# Antibody side chains at the surface of a YqzH family protein

A surface that mixes carboxylates with aromatic rings poses two chemical problems at once. A binder must cover the rings closely while compensating the charged groups for the water they lose. The target here, a YqzH family protein from Bacillaceae, presented such a surface across its helices and adjoining loops, and the binder was an antibody Fv.

Target sequence: MDHTFLAKLIAQVSKSYTHGETLPLTNEEEQQLIHTIREQQRAEPTSDLIDIIHDVVYRFFTDQPD

Starting Fv: VH: QVQLVQSGAEVKKPGSSVKVSCKASGGTYSNILISWVRQAPGQGLEWMGWINIKKGFPNYAQKFQGRVIITADESSNTAYMELNSLKSEDTAVYYCAKIAIERDPEYPGVYHEWLDIWGQGTMVTVSS VL: DIVLTQTPLSLPVSLGDQASISCRSSQSLLLSDGNSYLHWYLQKPGQSPKLLIYKASNRYSGVPDRFSGSGSGTDFTLKISRVEAEDLGVYFCSQLNLQQPQTFGAGTKLELK

Folding the sequences together gives this model.
């Protein structure tokens, strides 16, 4: 999956958590989220990518463990 | 068990601001998510926003966008809700409540949340 | 926003009666794990709300077994098998999904006849 495409989806999904504030992810945070998405996709090859992205973004904003 | 203790009642004039605190204490869990909910006299419950105390990123109900500021202080485990430009319609009891989260490891991206512990409430009266 | 409609708004009872409260959601609350994110709270007079039932049917710790929740998707019911004086107050259904506005039913006042 293309890095730019994943970054756009992360930003889109993140909007539901940042309503009322602008939240630019740092480059480091974005890279870590992309890395986590790719690792989880590898571990769960039958899971839909969009569900994995929602899961990873949720855990970031709620500080839930991986 | 976590307890939520709120600041005391306030009487305010129209056009002023109020800041209500909600201190979390007790329990063994350090990550606290707080929802703010208000209740006008004789009325139902109205959600205002939520915050993760550790992350500090607030989420606001659209109705309160631009008037409410929700913040947190991780070192004191305290959340704050500030409501600006007060009107008589803002007279209400303001509650903080802890958001409980349950994850289903079999279903990625599926989480359930509910409000398991509520603060005692803070009465804010706005009168001219 | 998801609208929750409670009926009745007022429920007069005698102690020992069975009570039944309905909550209807404008959208399905069913998730892919088969659970619904509908919860019930009781607010006794002069008190803050307290959790009774989460995920439609799960009793919270310390809640007596005379309280039961049922339903899925859009239609939910809270039942009290034998009303006691400590059960009087206002019952709210609520849905919570952090990606959407949290919403509450208007409440059902359980009161003595």
């Amino acid at each position: 999956m293309d890095h730019t495409f994943l970054a756009k989806l992360i930003a889109q999904v993140s909007k539901s958590y940042t309503h009322g504030e602008t939240l630019p992810l740092t480059n480091e945070e974005e890279q870590q989220l992309i890395h986590t998405i790719r690792e989880q996709q590898r571990a769960e090859p039958t899971s839909d990518l969009i569900d994995i992205i929602h899961d990873v973004v949720y855990r970031f904003f709620t500080d839930q463990p991986d | 068990q976590v307890q939520l203790v709120q600041s005391g009642a306030e009487v305010k004039k129209p056009g002023s601001s109020v800041k209500v605190s909600c201190k979390a204490s007790g329990g063994t869990y350090s990550n606290i998510l707080i929802s703010w909910v208000r209740q006008a006299p004789g009325q139902g419950l109205e959600w205002m926003g939520w915050i993760n105390i550790k992350k500090g990123f607030p989420n606001y109900a659209q109705k309160f966008q631009g008037r409410v500021i929700i913040t947190a202080d991780e070192s004191s485990n305290t959340a704050y809700m500030e409501l600006n430009s007060l009107k008589s319609e803002d007279t209400a009891v303001y509650y903080c409540a802890k958001i409980a989260i349950e994850r289903d490891p079999e279903y990625p991206g599926v989480y359930h949340e509910w409000l398991d512990i509520w603060g005692q409430g803070t009465m804010v009266t706005v009168s001219s | 926003d998801i609208v929750l409609t409670q009926t009745p708004l007022s429920l007069p009872v005698s102690l020992g009666d069975q009570a039944s409260i309905s909550c209807r959601s404008s959208q399905s609350l069913l998730l892919s794990d088969g659970n619904s994110y509908l919860h019930w709270y009781l607010q006794k007079p002069g008190q803050s709300p307290k959790l009774l039932i989460y995920k439609a049917s799960n009793r919270y710790s310390g809640v007596p077994d005379r309280f039961s929740g049922s339903g899925s998707g859009t239609d939910f019911t809270l039942k009290i098998s034998r009303v006691e004086a400590e059960d009087l107050g206002v019952y709210f259904c609520s849905q919570l999904n952090l990606q959407q506005p949290q919403t509450f039913g208007a409440g059902t006042k359980l009161e003595l006849k």

All structures and binding effects described here were computed rather than measured and, however plausible, remain predictions. In each round, a script made one or more replacements in the parent, meaning the best design up to that point. Antibody residues are labelled heavy or light, and numbering runs sequentially along each chain rather than following an antibody scheme.

## CDR-H2 and the neighbouring loops

Round 1 introduced heavy Asn52→Thr in CDR-H2, and the modelled interaction became stronger. The asparagine had hydrogen-bonded to the backbone of target Phe61, whereas threonine rested against target Thr62 and bonded to Asp63. Nearby, heavy Lys55 took over from heavy Lys54 in a salt bridge with target Asp63 and gained a hydrogen bond to the target Phe60 backbone. A short hydroxyl-bearing side chain apparently seated the loop better. This variant became the parent.

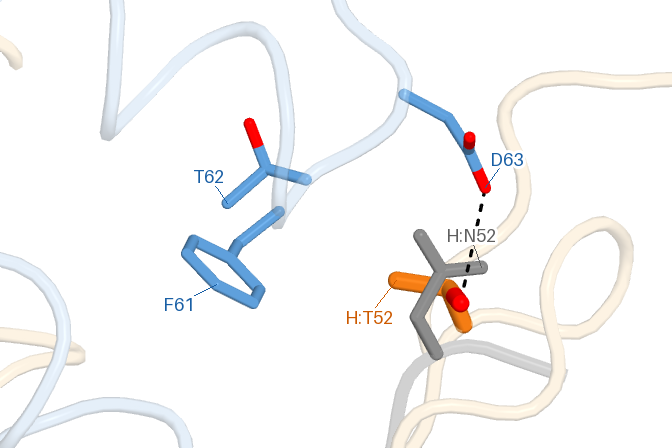
Heavy Asn52→Thr beside target Phe61, Thr62 and Asp63, with the old side chain gray, the new one orange and target residues blue. Only one of the repeated predictions is pictured each time, with dashes for its possible hydrogen bonds; only those that persist from model to model count as bonds in the text.

Round 2 combined heavy Trp50→Phe, Arg103→Ser and Glu113→Leu, which were predicted to impair binding severely. In the parent, the tryptophan touched target Tyr17, the arginine paired with Asp55, and the glutamate hydrogen-bonded to Tyr58. The variant could not be placed reliably on the target. Removing two charged CDR-H3 partners may have mattered, but no single replacement could be blamed, and none was kept.

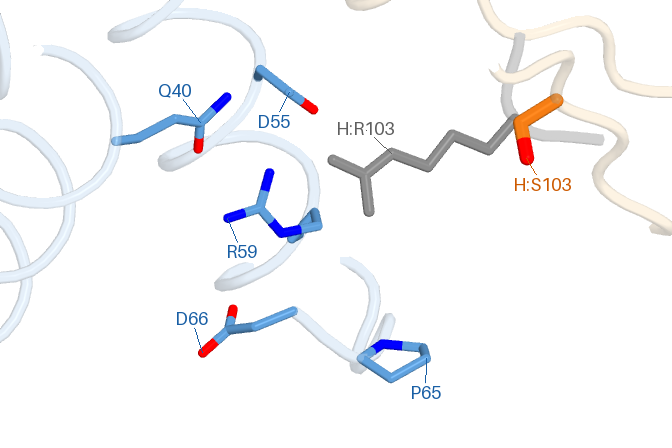
Heavy Arg103→Ser near target Asp55 and Arg59, with the variant overlaid on the parent's pose.

With heavy Thr52→Val in round 3, the modelled interaction weakened. Valine resembles threonine in shape but carries a methyl in place of the hydroxyl. It preserved contact with target Thr62 and lost the hydrogen bond to Asp63, to which heavy Lys55 also lost its polar links. The hydroxyl therefore seemed useful, and threonine stayed.

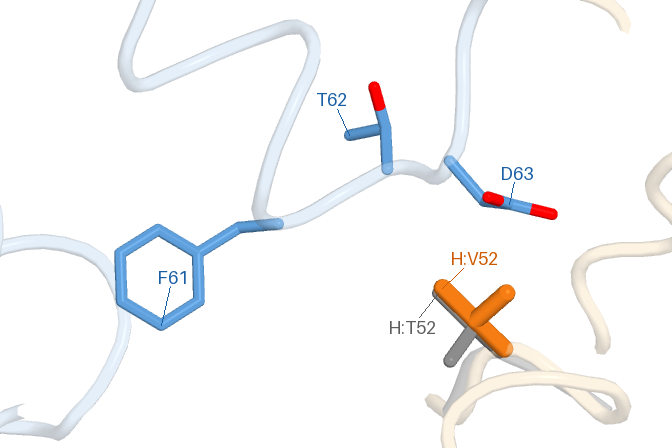
Heavy Thr52→Val with target Phe61, Thr62 and Asp63.

Round 4 made heavy Arg103→Pro in CDR-H3, which impaired predicted binding and was discarded. Arginine had formed a salt bridge with target Asp55 despite lying near the like-charged Arg59. Proline made no lasting contact, and the bridge between heavy Lys55 and target Asp63 also disappeared. The attraction to target Asp55 probably outweighed the nearby repulsion.

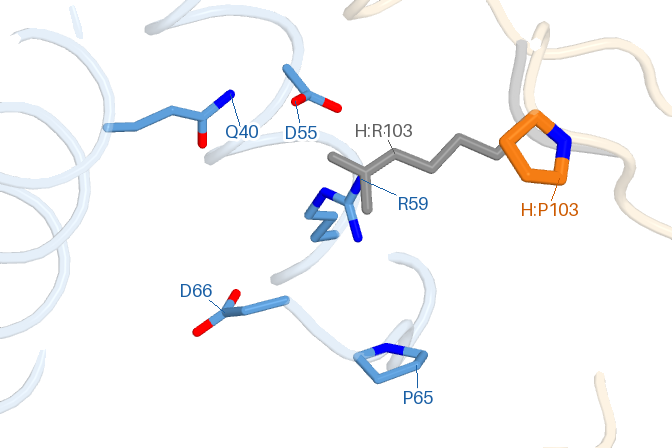
Heavy Arg103→Pro near target Asp55, Arg59 and Pro65.

In round 5, heavy Asn59→Gln and Tyr111→Asp made the modelled interaction far weaker. The asparagine had hydrogen-bonded to target His19 and the Ser16 backbone, while the tyrosine had bonded to target Asp55 and lain against Tyr58. No dependable arrangement emerged for the variant, so the parent stood. An aspartate facing target Asp55 could be repelled, although the longer glutamine might also have contributed.

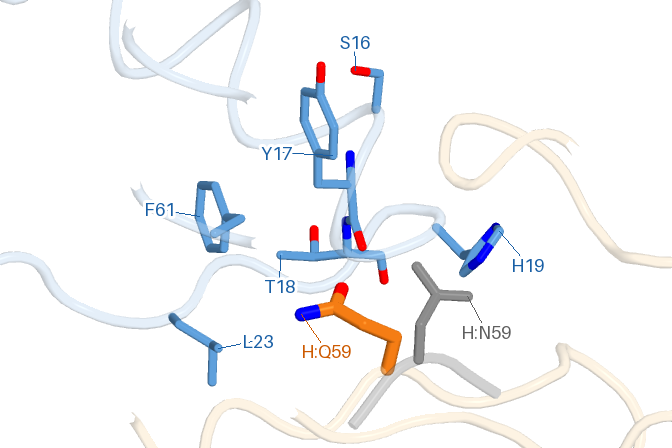
Heavy Asn59→Gln beside target Ser16, Tyr17 and His19.

Round 6 paired heavy Thr52→Arg with light Gln99→Tyr, and predicted binding fell sharply. The threonine had engaged target Thr62 and Asp63, and the CDR-L3 glutamine had hydrogen-bonded to target Ser16 and Tyr17. Both replacements added bulk, making crowding plausible, but the complex was too uncertain to reveal new contacts. Neither was retained.

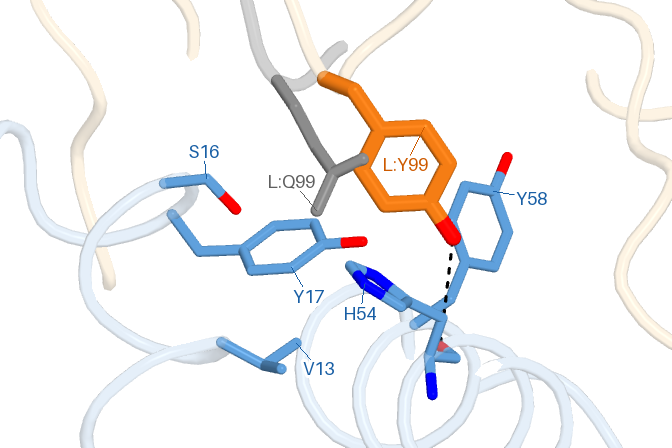
Light Gln99→Tyr among target Ser16, Tyr17, His54 and Tyr58.

## CDR-H3 and CDR-L3 against the target helices

Heavy Tyr111→His and light Leu98→His, tested in round 7, weakened the modelled interaction and were dropped. The heavy histidine maintained tyrosine's contacts with target Asp55 and Tyr58. The light histidine still touched target Tyr58 and added a hydrogen bond to Tyr17. However, light Gln99 exchanged its bond to target Ser16 for one to His54, and heavy Lys55 lost its polar links to target Asp63. The new bonds apparently did not repay these losses or the cost of burying more polar rings.

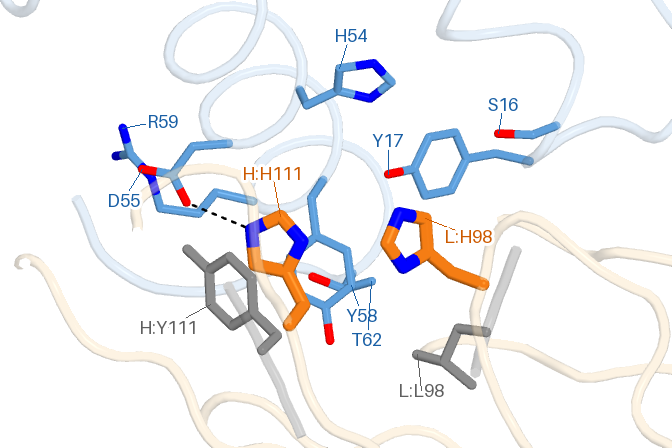
Heavy Tyr111→His and light Leu98→His with target Tyr17, His54, Asp55 and Tyr58.

Round 8 tested heavy Tyr111→Gly alone, with a large predicted loss of binding. Without the phenol, the hydrogen bond to target Asp55 vanished and only a glancing contact with Tyr58 remained. Heavy Arg103 now reached target Tyr58, but heavy Lys55 lost its bonds to target Phe60 and Asp63. The tyrosine, which was retained, appeared to anchor the loop by serving an acidic and an aromatic neighbour together.

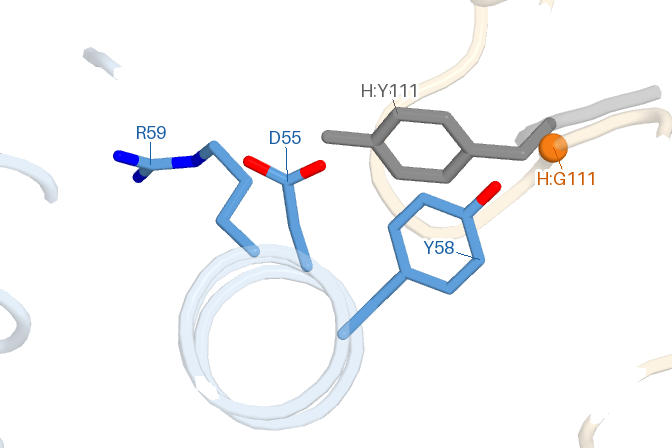
Heavy Tyr111→Gly facing target Asp55, Tyr58 and Arg59.

Round 9 brought together heavy Ile101→Val, heavy Asp104→Ser and light Gln99→Pro, a set predicted to improve binding. Valine kept isoleucine's contacts with target Tyr58 and Gln64, and neither residue at heavy position 104 engaged the target steadily. Proline stayed against target Ser16 and Tyr17 without glutamine's hydrogen bonds, while heavy Trp50 gained contact with target Thr62. The contacts did not clearly explain the gain; a stiffer light loop or less negative charge near an acidic target might have helped. All three replacements entered the parent.

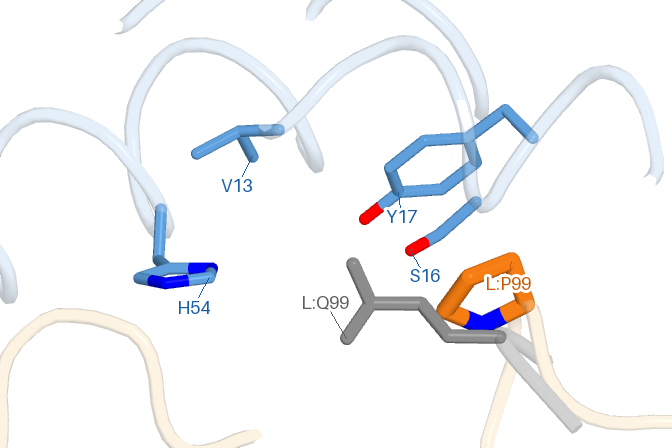
Light Gln99→Pro beside target Val13, Ser16, Tyr17 and His54.

After heavy Arg103→Gln in round 10, the modelled interaction was weaker. Glutamine, polar but neutral, gave up the salt bridge to target Asp55 and found no stable partner. Heavy Asn59 gained a bond to the target Ser16 backbone, apparently too little compensation, and arginine remained.

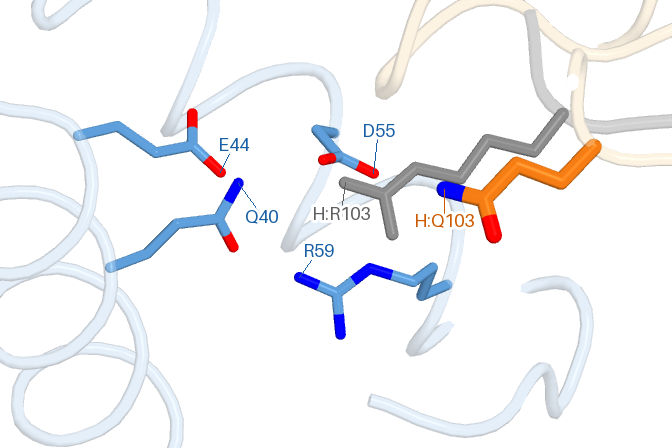
Heavy Arg103→Gln with target Gln40, Glu44, Asp55 and Arg59.

Round 11 tried heavy Arg103→Tyr, which also impaired predicted binding and was set aside. The ring settled against no target residue, and the ion pair with target Asp55 was again absent. Proline, glutamine and tyrosine differ widely in shape, so their shared result pointed to the missing positive charge.

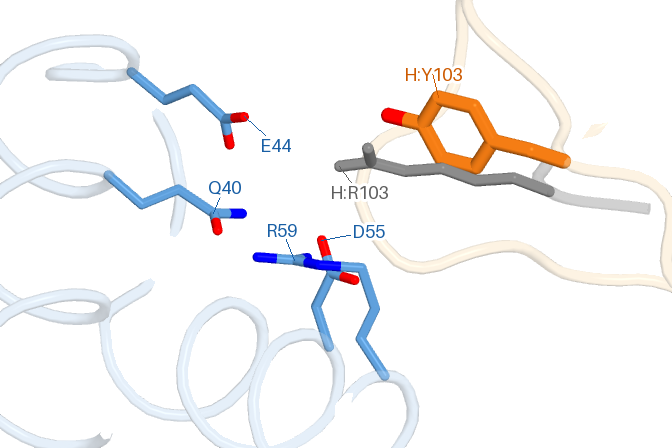
Heavy Arg103→Tyr with target Gln40, Glu44, Asp55 and Arg59.

## The centre and rim of the interface

In round 12, heavy Thr52→Ile greatly weakened the modelled interaction. Threonine sat against target Thr62 and Asp63 in this parent, whereas isoleucine only grazed Phe61 and Thr62. Heavy Trp50 also lost touch with target Thr62, although heavy Lys54 regained its salt bridge to target Asp63. Together with the valine result, this suggested that losing polarity was costly here and that added bulk compounded the cost. Threonine was kept.

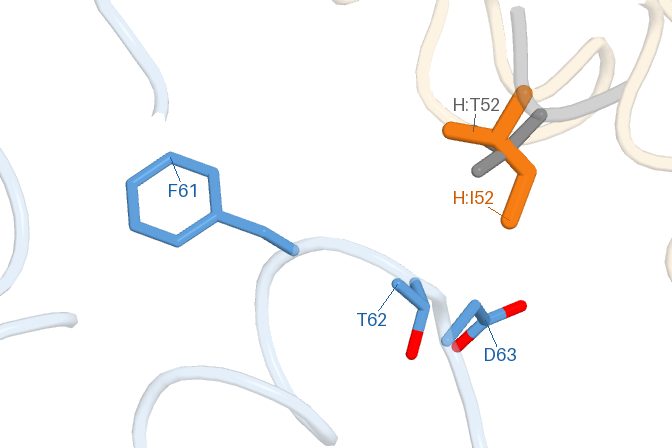
Heavy Thr52→Ile beside target Phe61, Thr62 and Asp63.

Round 13 combined heavy Asn31→Leu, Arg103→His and Pro108→Tyr, and binding was predicted to suffer badly. Leucine lost the CDR-H1 contact with target Asp63, and histidine failed to maintain the bridge to Asp55. Where proline had only skimmed the surface, tyrosine hydrogen-bonded to target Gln40 and met Glu44 and Ile52. These additions at the rim did not rescue the combination, which was rejected.

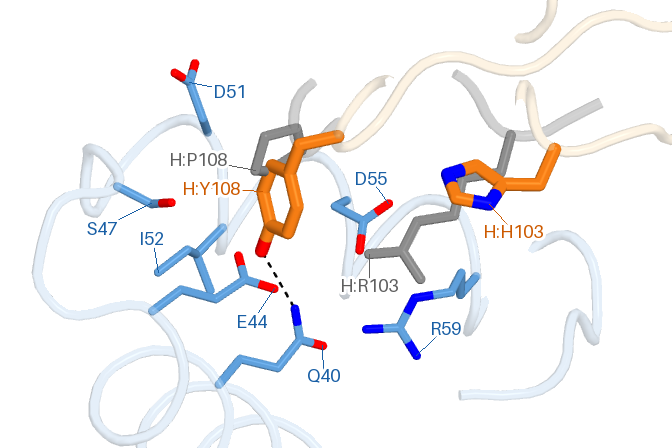
Heavy Pro108→Tyr and Arg103→His near target Gln40, Glu44, Ile52 and Asp55.

Heavy Ser30→Ala, heavy Glu113→Leu and light Pro99→His followed in round 14, giving a much weaker modelled interaction. Heavy position 30 had no persistent contact before or after, and the light histidine stayed against target Tyr17 while bonding to Ser16. Leucine lost glutamate's hydrogen bond to target Tyr58 and scarcely reached the ring, and heavy Asn59 lost bonds to target Tyr17 and His19. Removal of the glutamate was a plausible cause, though not an isolated one. The parent was unchanged.

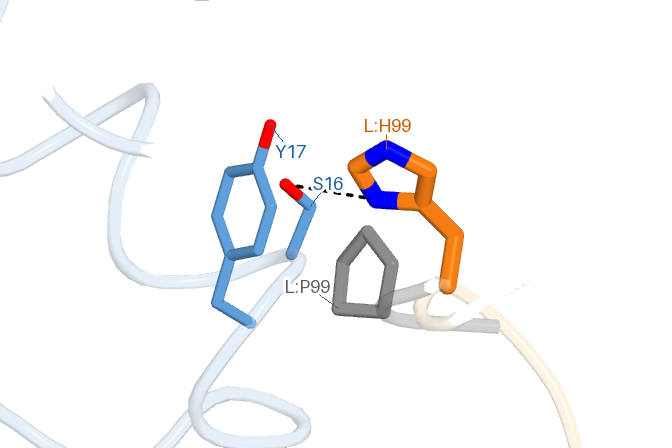
Light Pro99→His against target Ser16 and Tyr17.

Round 15 introduced heavy Pro108→Tyr, heavy Tyr111→Leu and light Leu98→Phe, which strongly impaired predicted binding and were not kept. Of the original residues, only heavy Tyr111 had been closely engaged, with target Asp55, Tyr58 and Arg59. The variant's placement was unreliable. Loss of that phenol would fit the glycine result, though the two added rings might also have interfered.

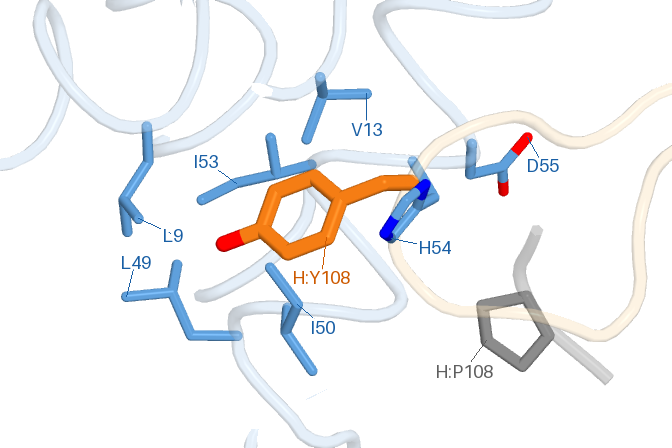
Heavy Pro108→Tyr near target Ile50, Ile53, His54 and Asp55, with the variant overlaid on the parent's pose.

With heavy Trp50→Val and Tyr111→Lys in round 16, the modelled interaction became far weaker. The antibody adopted a different pose: valine met target His19 where tryptophan had met Thr62, and lysine lay by target Ser16 and Tyr17, away from tyrosine's former partners. Lysine thus formed no salt bridge with target Asp55, and the loss of two aromatic groups may have unseated the antibody. Both replacements were discarded.

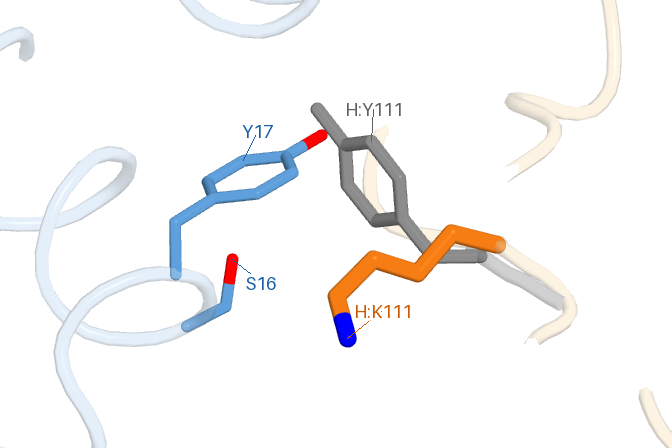
Heavy Tyr111→Lys near target Ser16 and Tyr17, with the parent overlaid on the variant's pose.

Round 17, heavy Val101→Pro, left predicted binding essentially unchanged. Proline kept the contact with target Gln64 but not that with Tyr58, suggesting some tolerance for small nonpolar residues here. With no clear gain, valine stayed.

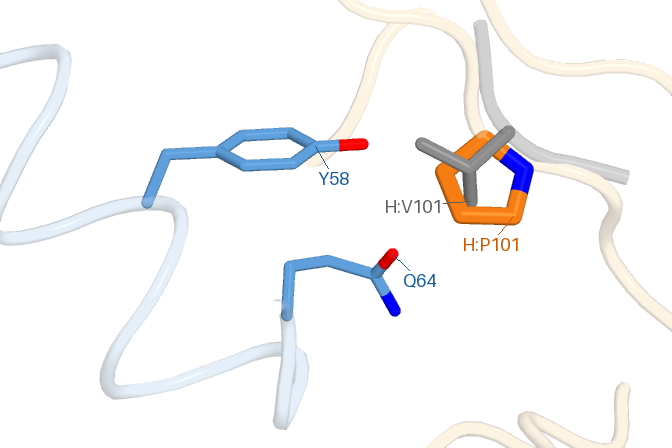
Heavy Val101→Pro with target Tyr58 and Gln64.

Round 18 paired heavy Pro58→Thr in CDR-H2 with light Ser36→Asn in CDR-L1, and the modelled interaction grew stronger. Neither original residue had a lasting target contact; afterwards, threonine merely brushed target Tyr17 and asparagine remained unengaged. Heavy Pro108 settled against target Asp55, while heavy Trp50 and Asn59 lost packing against target Thr62 and His19, respectively. These shifts offered no clear explanation, although an indirect effect on loop shape was possible. Both replacements were kept.

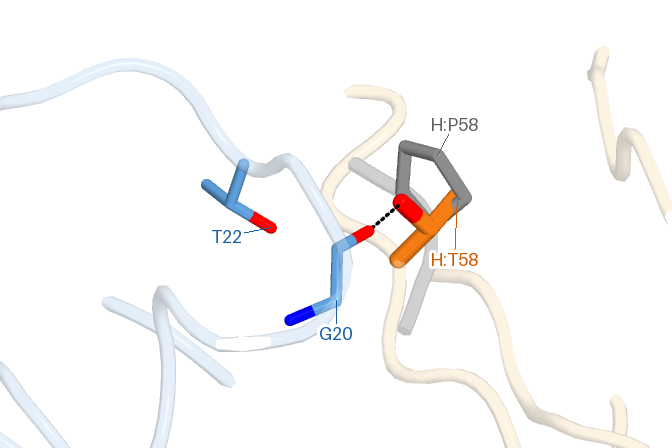
Heavy Pro58→Thr near target Gly20 and Thr22.

## The interface as a whole

The best design came from round 18 and was predicted to bind far more strongly than the starting Fv. It carried heavy Asn52→Thr, Pro58→Thr, Ile101→Val and Asp104→Ser, with light Ser36→Asn and Gln99→Pro.

Final Fv: VH: QVQLVQSGAEVKKPGSSVKVSCKASGGTYSNILISWVRQAPGQGLEWMGWITIKKGFTNYAQKFQGRVIITADESSNTAYMELNSLKSEDTAVYYCAKIAVERSPEYPGVYHEWLDIWGQGTMVTVSS VL: DIVLTQTPLSLPVSLGDQASISCRSSQSLLLSDGNNYLHWYLQKPGQSPKLLIYKASNRYSGVPDRFSGSGSGTDFTLKISRVEAEDLGVYFCSQLNLPQPQTFGAGTKLELK

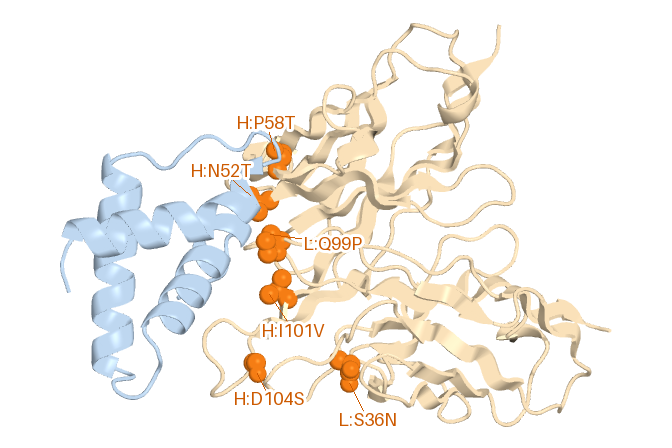
The final complex, with the target pale blue, the antibody pale orange and side chains that differ from the start as orange spheres.

The predictions favored an interface carried mainly by the heavy chain. The target helix bearing Asp55 and Tyr58 was best met by a phenol at heavy 111 and a positively charged arginine at heavy 103. A hydrogen-bond acceptor at heavy 113 also appeared useful, although it was changed only in combinations. Heavy 101 accepted small nonpolar side chains.

Along target Phe60 to Asp63, the models favored a compact, polar threonine at heavy 52, accompanied by heavy Lys54 and Lys55 beside the aspartate and heavy Phe57 against the phenylalanines. Light Pro99 covered target Ser16 and Tyr17 without hydrogen bonds, though its individual benefit was not established.

The predictions argued against hydrophobic or bulky residues at heavy 52, neutral residues at heavy 103, and removal of the heavy 111 tyrosine. New peripheral hydrogen bonds did not rescue variants that gave up central contacts with target Asp55, Tyr58 or Asp63.